Q: The target is TonB from Erwinia: MKILLLLLAITATCPAHADTHGIRYPDRAEQLRITGHAKVLYDIGEDGLVKNIRFTEAEPHYVFEREIVKGMKRWKFEEHHPRKDVPHEFTFASK

The starting nanobody, numbered sequentially like the target, is: QVQLQESGGGLVQAGGSLRLSCAASGTIFLFGNAGWYRQAPGKEREFVATIDLVDDTNYADSVKGRFTISRDNAKNTVYLQMNSLKPEDTAVYYCAVEDPYSLGTPYWGQGTQVTVSS

In silico complex, binder last:
Amino acid sequence: MKILLLLLAITATCPAHADTHGIRYPDRAEQLRITGHAKVLYDIGEDGLVKNIRFTEAEPHYVFEREIVKGMKRWKFEEHHPRKDVPHEFTFASK
Amino acid sequence: QVQLQESGGGLVQAGGSLRLSCAASGTIFLFGNAGWYRQAPGKEREFVATIDLVDDTNYADSVKGRFTISRDNAKNTVYLQMNSLKPEDTAVYYCAVEDPYSLGTPYWGQGTQVTVSS
Repeated sequence: MKILLLLLAITATCPAHADTHGIRYPDRAEQLRITGHAKVLYDIGEDGLVKNIRFTEAEPHYVFEREIVKGMKRWKFEEHHPRKDVPHEFTFASK
Repeated sequence: QVQLQESGGGLVQAGGSLRLSCAASGTIFLFGNAGWYRQAPGKEREFVATIDLVDDTNYADSVKGRFTISRDNAKNTVYLQMNSLKPEDTAVYYCAVEDPYSLGTPYWGQGTQVTVSS
């Protein structure tokens, strides 16, 4: 089981790049070589779990959202440190 | 535009069961949060149940163990199975569906009456 407590950014930015660290490429999109991009806002609850995931951008629509939500629900942050409106960006590239 | 059609309401004896349906029409799929709310005469609309994009569910305490929300994406339909009905469950039941790309603006159905007699 992949448990990603923190996505390590390869770049110098604080926002983690969500490649192989907990978000799966959807099987059908991978087979069809569909690539994409998404931006979300989410909250971190008192229990350290992701809440209230909202998509502010998704291209294409209806392809990556389920895997993004499924993966983000497995993220765990430090308990008792809730946060709101945390941004995150996902890129789904071919190869 | 999403249009919602509720059905399955009616009059039922206490202890009975009903299944509500909420069918979305048009070309849009159910892919955001969906839920059921209810409003009794003279009261505010209250939360009953929700189901999210990955089928996680949440229920009001007053209905836990008696009501079940489910979704059939092939039929673009959300259901509420209501068992062990009580007179206190009497209300107009509303379906709501949230498009994840409209930043949480819900679409509401017109409502269906559920009446539970003692």

A: The structures and binding effects discussed here, however plausible, are computed rather than measured.

Q: In the first trial, does L30P/F31W/L53I make the binder less effective at binding TonB?

A: No, it is predicted to be more effective. The starting design has no reliable placement, but this one settles against a target helix. In CDR1, W31 lies against TonB's Y62, E65 and R66, and P30 makes a backbone hydrogen bond to R66. In CDR2, I53 touches E65, R66 and V69 and also makes a backbone hydrogen bond to R66. No single mutation can be credited, and all three carry forward as the running best.

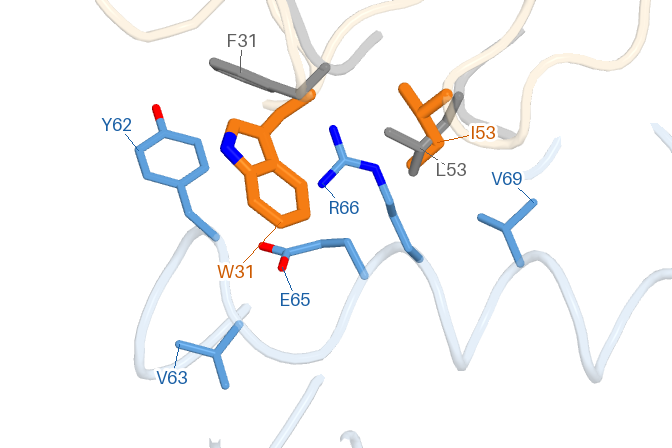
L53I and F31W near TonB's Y62, E65, R66 and V69, with old side chains gray, new ones orange and target residues blue. Here and below, any dashes link polar atoms that lie close in one sampled model; the text goes by what most predictions agree on, which may be fewer bonds.

Q: What happens to affinity when Y101M is introduced into the running best?

A: Predicted affinity falls. In CDR3, Y101 rests against the target's F55, A58, H61, Y62 and E65 and hydrogen-bonds to E65. With methionine there is no dependable pose, probably because it offers neither a flat ring nor a hydroxyl. Tyrosine stays.

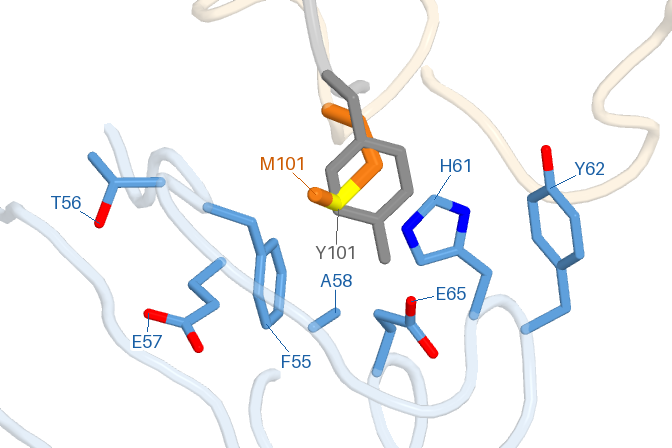
Y101M beside TonB's F55, A58, H61, Y62 and E65.

Q: Tell me whether the D52N/P100I/Y101F variant gains or loses affinity.

A: It loses a great deal of predicted affinity, along with any clear pose. Asparagine removes the charge behind D52's salt bridge from CDR2 to the target's K73, and phenylalanine removes Y101's hydroxyl. P100 only grazes the target's F55. The mutations cannot be separated here, and the variant is dropped.

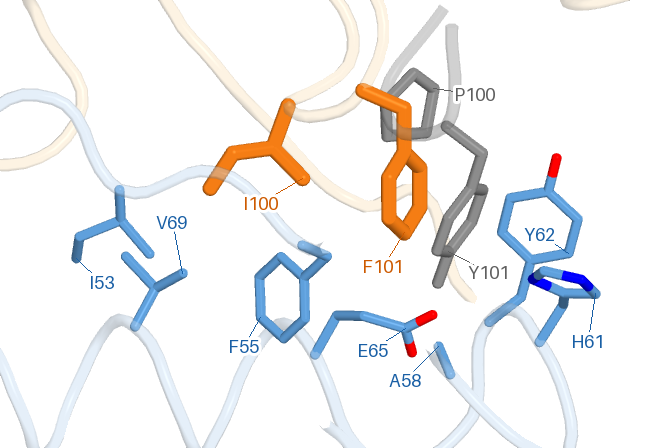
Y101F and P100I near TonB's F55, Y62, E65 and V69.

Q: How does P30W/D52Q alter the way the binder recognises TonB?

A: Modelled recognition worsens sharply, leaving the placement uncertain. Tryptophan replaces a rigid proline that may shape CDR1 for its backbone bond to the target's R66, while neutral glutamine cannot form a salt bridge with K73. Either could be responsible, and neither is kept.

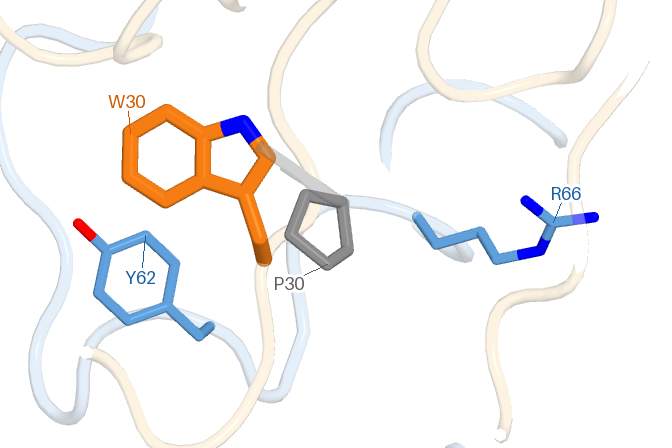
P30W beside TonB's Y62 and R66.

Q: If you tried I28A/D56K/Y101M, what outcome would you anticipate?

A: A steep predicted decline, with no settled pose. I28 in CDR1 only brushes the target's Y62, but D56 in CDR2 forms a salt bridge with K73, which lysine would be expected to repel. Y101M is already unfavorable alone. The running best stands.

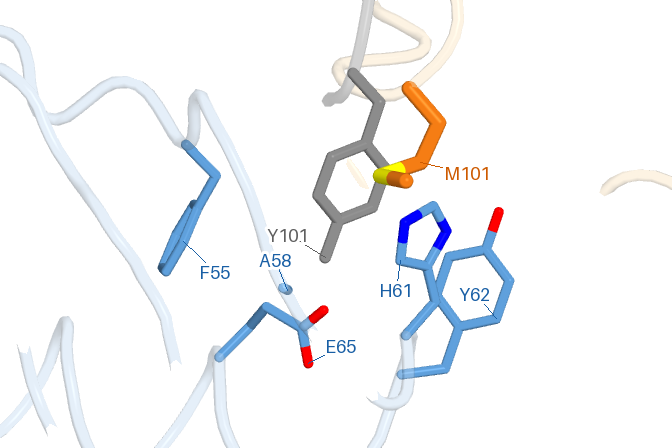
Y101M laid onto the earlier design's pose, near TonB's F55, H61, Y62 and E65.

Q: Does I53V/D56T/P100D make the binder less effective?

A: Yes, far less in the prediction, and no convincing pose emerges. Valine shortens the side chain lying against the target's helix, threonine gives up the charge paired with K73, and aspartate may bring a negative charge close to F55 and E65. Any of these could contribute, and all are discarded.

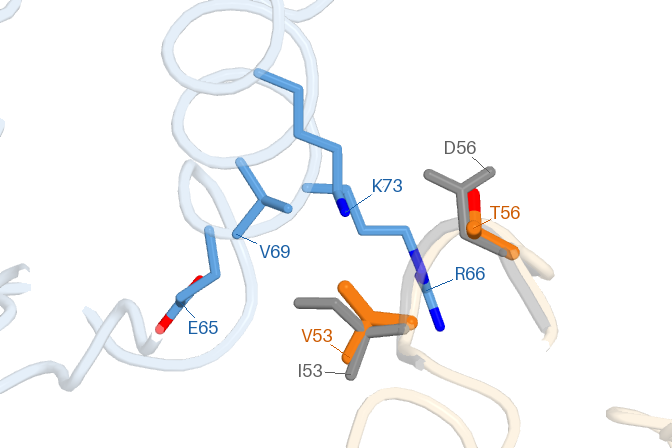
I53V and D56T laid onto the earlier design's pose, near TonB's E65, R66, V69 and K73.

Q: What happens to affinity with I53V/P100S/Y101Q?

A: Computed affinity falls heavily, and the binder cannot be placed reliably. Besides trimming I53, the variant swaps proline for a more flexible serine and removes Y101's ring. Glutamine can hydrogen-bond, but probably cannot cover the target's F55 to Y62 patch as tyrosine does. Nothing carries forward.

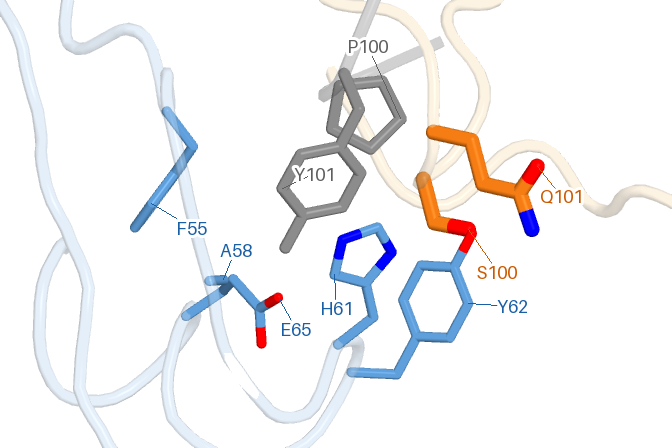
Y101Q and P100S laid onto the earlier design's pose, near TonB's F55, A58, Y62 and E65.

Q: Does the P30M/I53T/Y101W variant gain or lose affinity?

A: It is predicted to lose substantially, with no trustworthy pose. Methionine may loosen CDR1 near the target's R66, threonine puts a hydroxyl where I53 meets V69, and tryptophan enlarges the ring beside F55. Their separate effects are unknown, and the running best is unchanged.

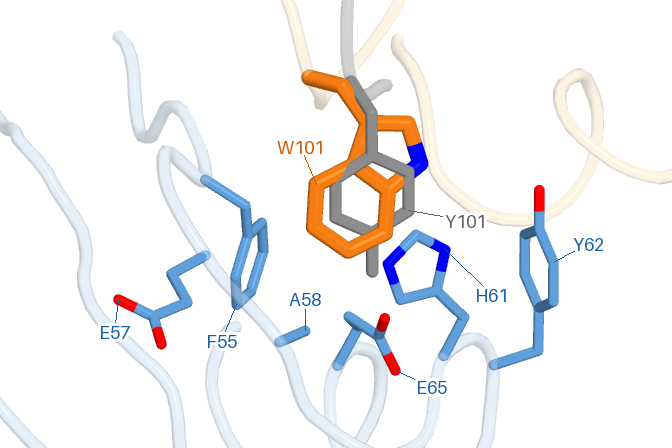
Y101W near TonB's F55, E57, A58, H61, Y62 and E65.

Q: How does P100I alone alter recognition?

A: Modelled recognition improves. Where proline only grazed the target's F55, isoleucine sits against F55 and E65, and its backbone hydrogen-bonds to the backbone of F55. Elsewhere, the binder's D56 nestles closer against K73. Isoleucine supplies a backbone NH that proline lacks, plus a branched hydrophobic side chain, which plausibly suits this target strand. The earlier loss with D52N/P100I/Y101F therefore probably involves the other mutations. P100I joins the running best.

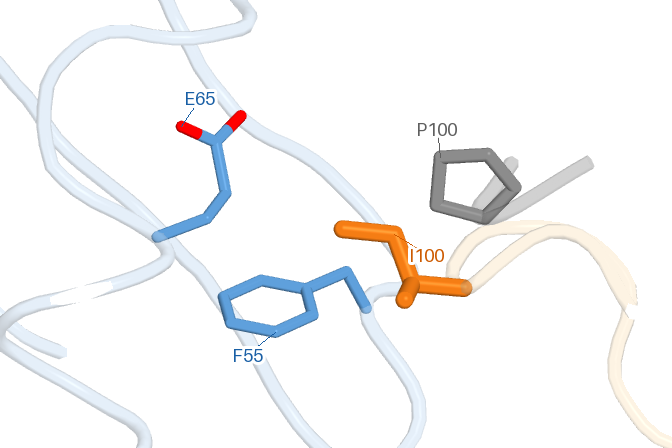
P100I beside TonB's F55 and E65.

Q: What would you anticipate from W31F/N33D/A34S?

A: A large predicted decline, with the pose unresolved. Phenylalanine shrinks the ring lying against the target's Y62, E65 and R66. N33 and A34 have no lasting contact with TonB, so any effect of making them charged or polar may come through the shape of CDR1. The variant is set aside.

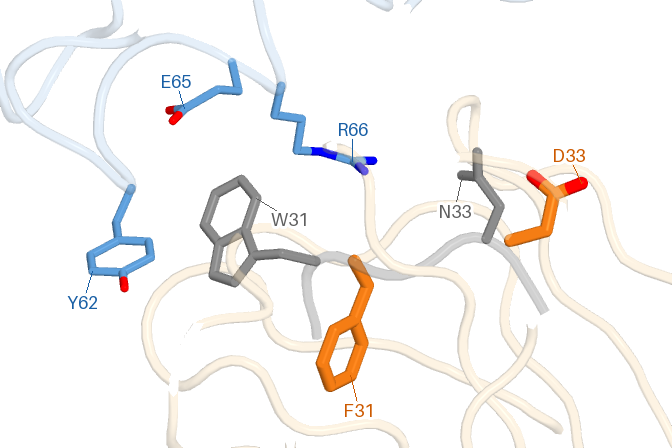
W31F and N33D near TonB's Y62, E65 and R66.

Q: Does I28T make the binder less effective?

A: No, it is predicted to be about equally effective. I28 has no steady target contact in the running best, whereas threonine touches TonB's Y62. That contact seems to add little, so isoleucine remains.

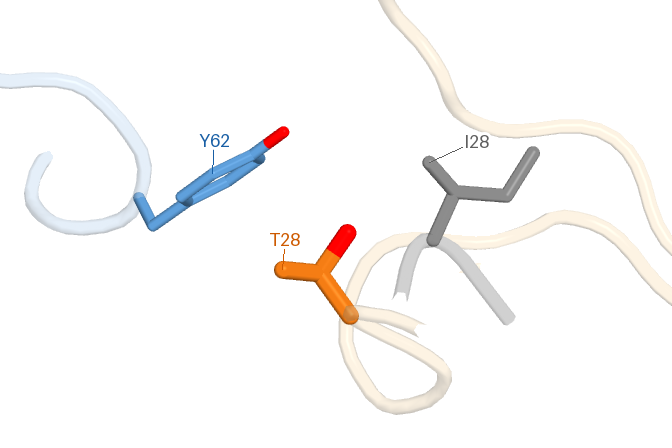
I28T beside TonB's Y62.

Q: What happens to affinity when W31F/V54W/I100E is introduced?

A: Predicted affinity drops steeply, and no firm pose is found. The binder's V54, in CDR2, sits among the target's R66, V69, K70 and K73, where tryptophan may be too bulky. Glutamate at 100 could repel the target's E65, and the ring at 31 shrinks too. None is adopted.

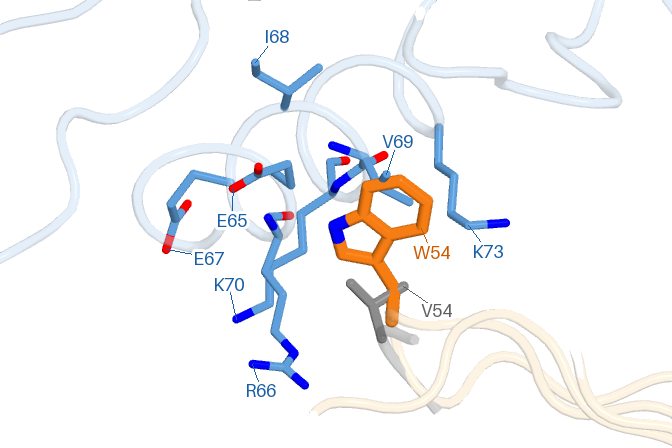
V54W laid onto the earlier design's pose, near TonB's R66, V69, K70 and K73.

Q: Tell me whether I53N/Y101L gains or loses affinity.

A: It loses much of its computed affinity and has no clear placement. Asparagine makes the side chain facing the target's R66 and V69 polar. Leucine keeps position 101 hydrophobic, but lacks the ring and the hydroxyl that bonds to E65. Both changes could matter, and the running best holds.

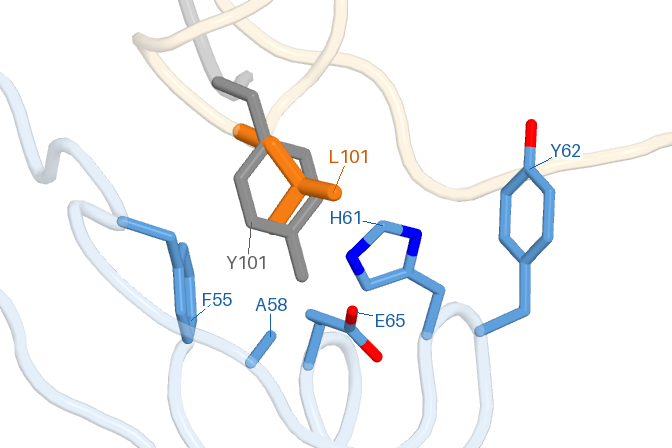
Y101L near TonB's F55, A58, H61, Y62 and E65.

Q: How does W31F by itself alter recognition?

A: Recognition is predicted to worsen. Phenylalanine still meets the target's Y62 and R66 but no longer reaches E65, and the binder's P30 loses its backbone hydrogen bond to R66. Tryptophan's larger ring may help seat the neighboring loop, and it is retained.

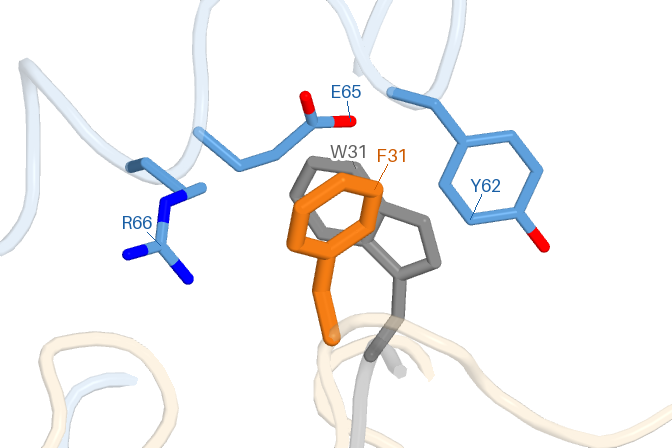
W31F beside TonB's Y62, E65 and R66.

Q: If you tried I100V/Y101W/L103F, what would you expect?

A: A large decline in modelled binding. V100 still touches the target's F55 but loses the backbone hydrogen bond and the contact with E65. W101 keeps a hydrogen bond to E65 and spreads onto T56, E57 and Y62, while CDR3 position 103 touches the target's R54 either way. Broader contact may not compensate for the lost backbone pairing, though no mutation is isolated. The variant is dropped.

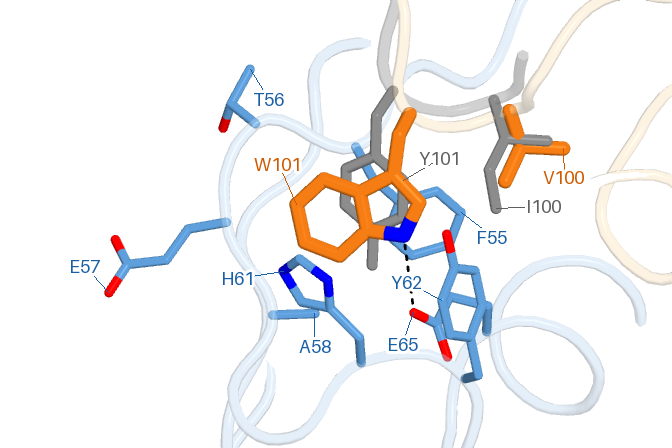
Y101W and I100V near TonB's F55, T56, E57, Y62 and E65.

Q: Does W31Y make the binder less effective?

A: Yes, less effective by prediction. Tyrosine keeps the contacts with the target's Y62, E65 and R66 and even adds a hydrogen bond to Y62's backbone, so the contacts do not explain the loss. Since phenylalanine also does worse, the site may prefer tryptophan's broader ring. W31 stays.

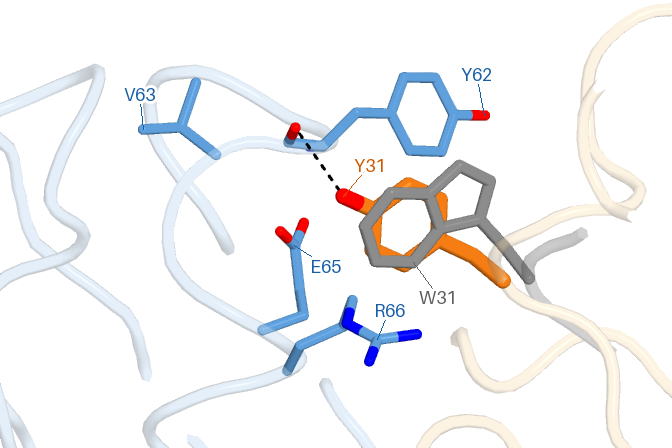
W31Y near TonB's Y62, V63, E65 and R66.

Q: What happens to affinity with G32S/E98T?

A: Predicted affinity rises. Neither position, 32 in CDR1 or 98 in CDR3, holds a steady target contact before or after, although the binder's I28 now rests against TonB's Y62. The contacts leave the gain largely unexplained. Replacing a flexible glycine or removing a charge might steady the loops. Both mutations enter the running best.

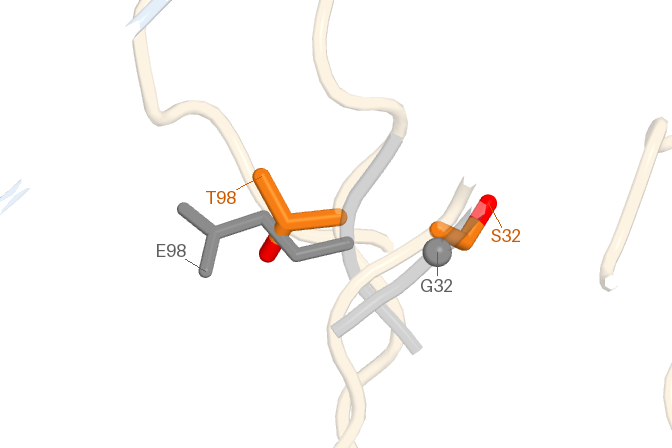
G32S and E98T, with no target residue close enough to be drawn.

Q: Does the I100Y variant gain or lose affinity?

A: It loses heavily in the prediction. Tyrosine keeps the backbone hydrogen bond and side-chain contact with the target's F55, but leaves E65 and reaches TonB's own I53 and V69. The backbone bond is apparently not enough, and the bulky ring may fit less well than isoleucine, which is kept.

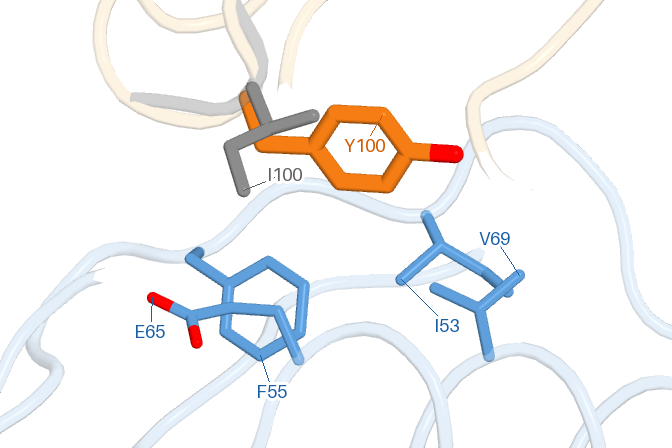
I100Y near TonB's I53, F55, E65 and V69.

Q: Which design is best overall?

A: The one carrying L30P/F31W/G32S/L53I/E98T/P100I, which has a well-defined modelled interface and is predicted to bind far better than the start: QVQLQESGGGLVQAGGSLRLSCAASGTIFPWSNAGWYRQAPGKEREFVATIDIVDDTNYADSVKGRFTISRDNAKNTVYLQMNSLKPEDTAVYYCAVTDIYSLGTPYWGQGTQVTVSS

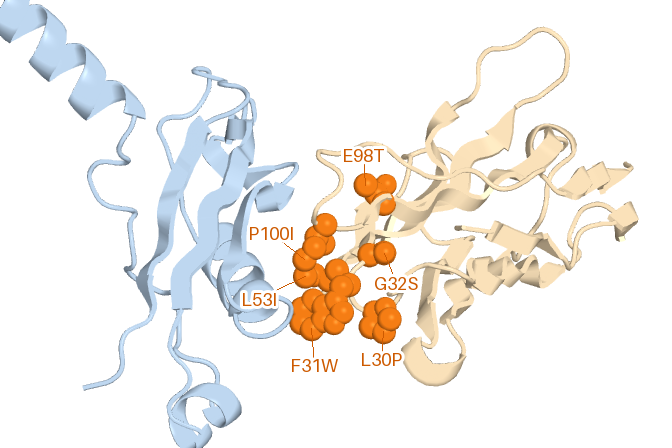
The whole final complex, with TonB pale blue, the binder pale orange and side chains that differ from the start as orange spheres.

Q: What does this target want from a binder?

A: The predictions favor a binder that spans TonB's E65 to K73 helix and the strand around F55. The clearest preferences are tryptophan at binder position 31, against Y62, E65 and R66; isoleucine at 100, with its backbone paired to F55; and tyrosine at 101, covering F55, A58, H61 and Y62 while hydrogen-bonding to E65.

They also favor the binder's acidic D52 and D56 facing K73, compact hydrophobic I53 and V54 on the helix, P30 beside R66, and S32 with T98 in support, though these are tested only in combinations. Position 28 tolerates isoleucine or threonine.

They argue against smaller rings at 31, proline or tyrosine at 100, and methionine at 101. Less certainly, they disfavor other replacements at 101, loss of negative charge near K73, polar side chains at 53 and bulk at 54. Extra contacts alone do not reliably improve predicted binding.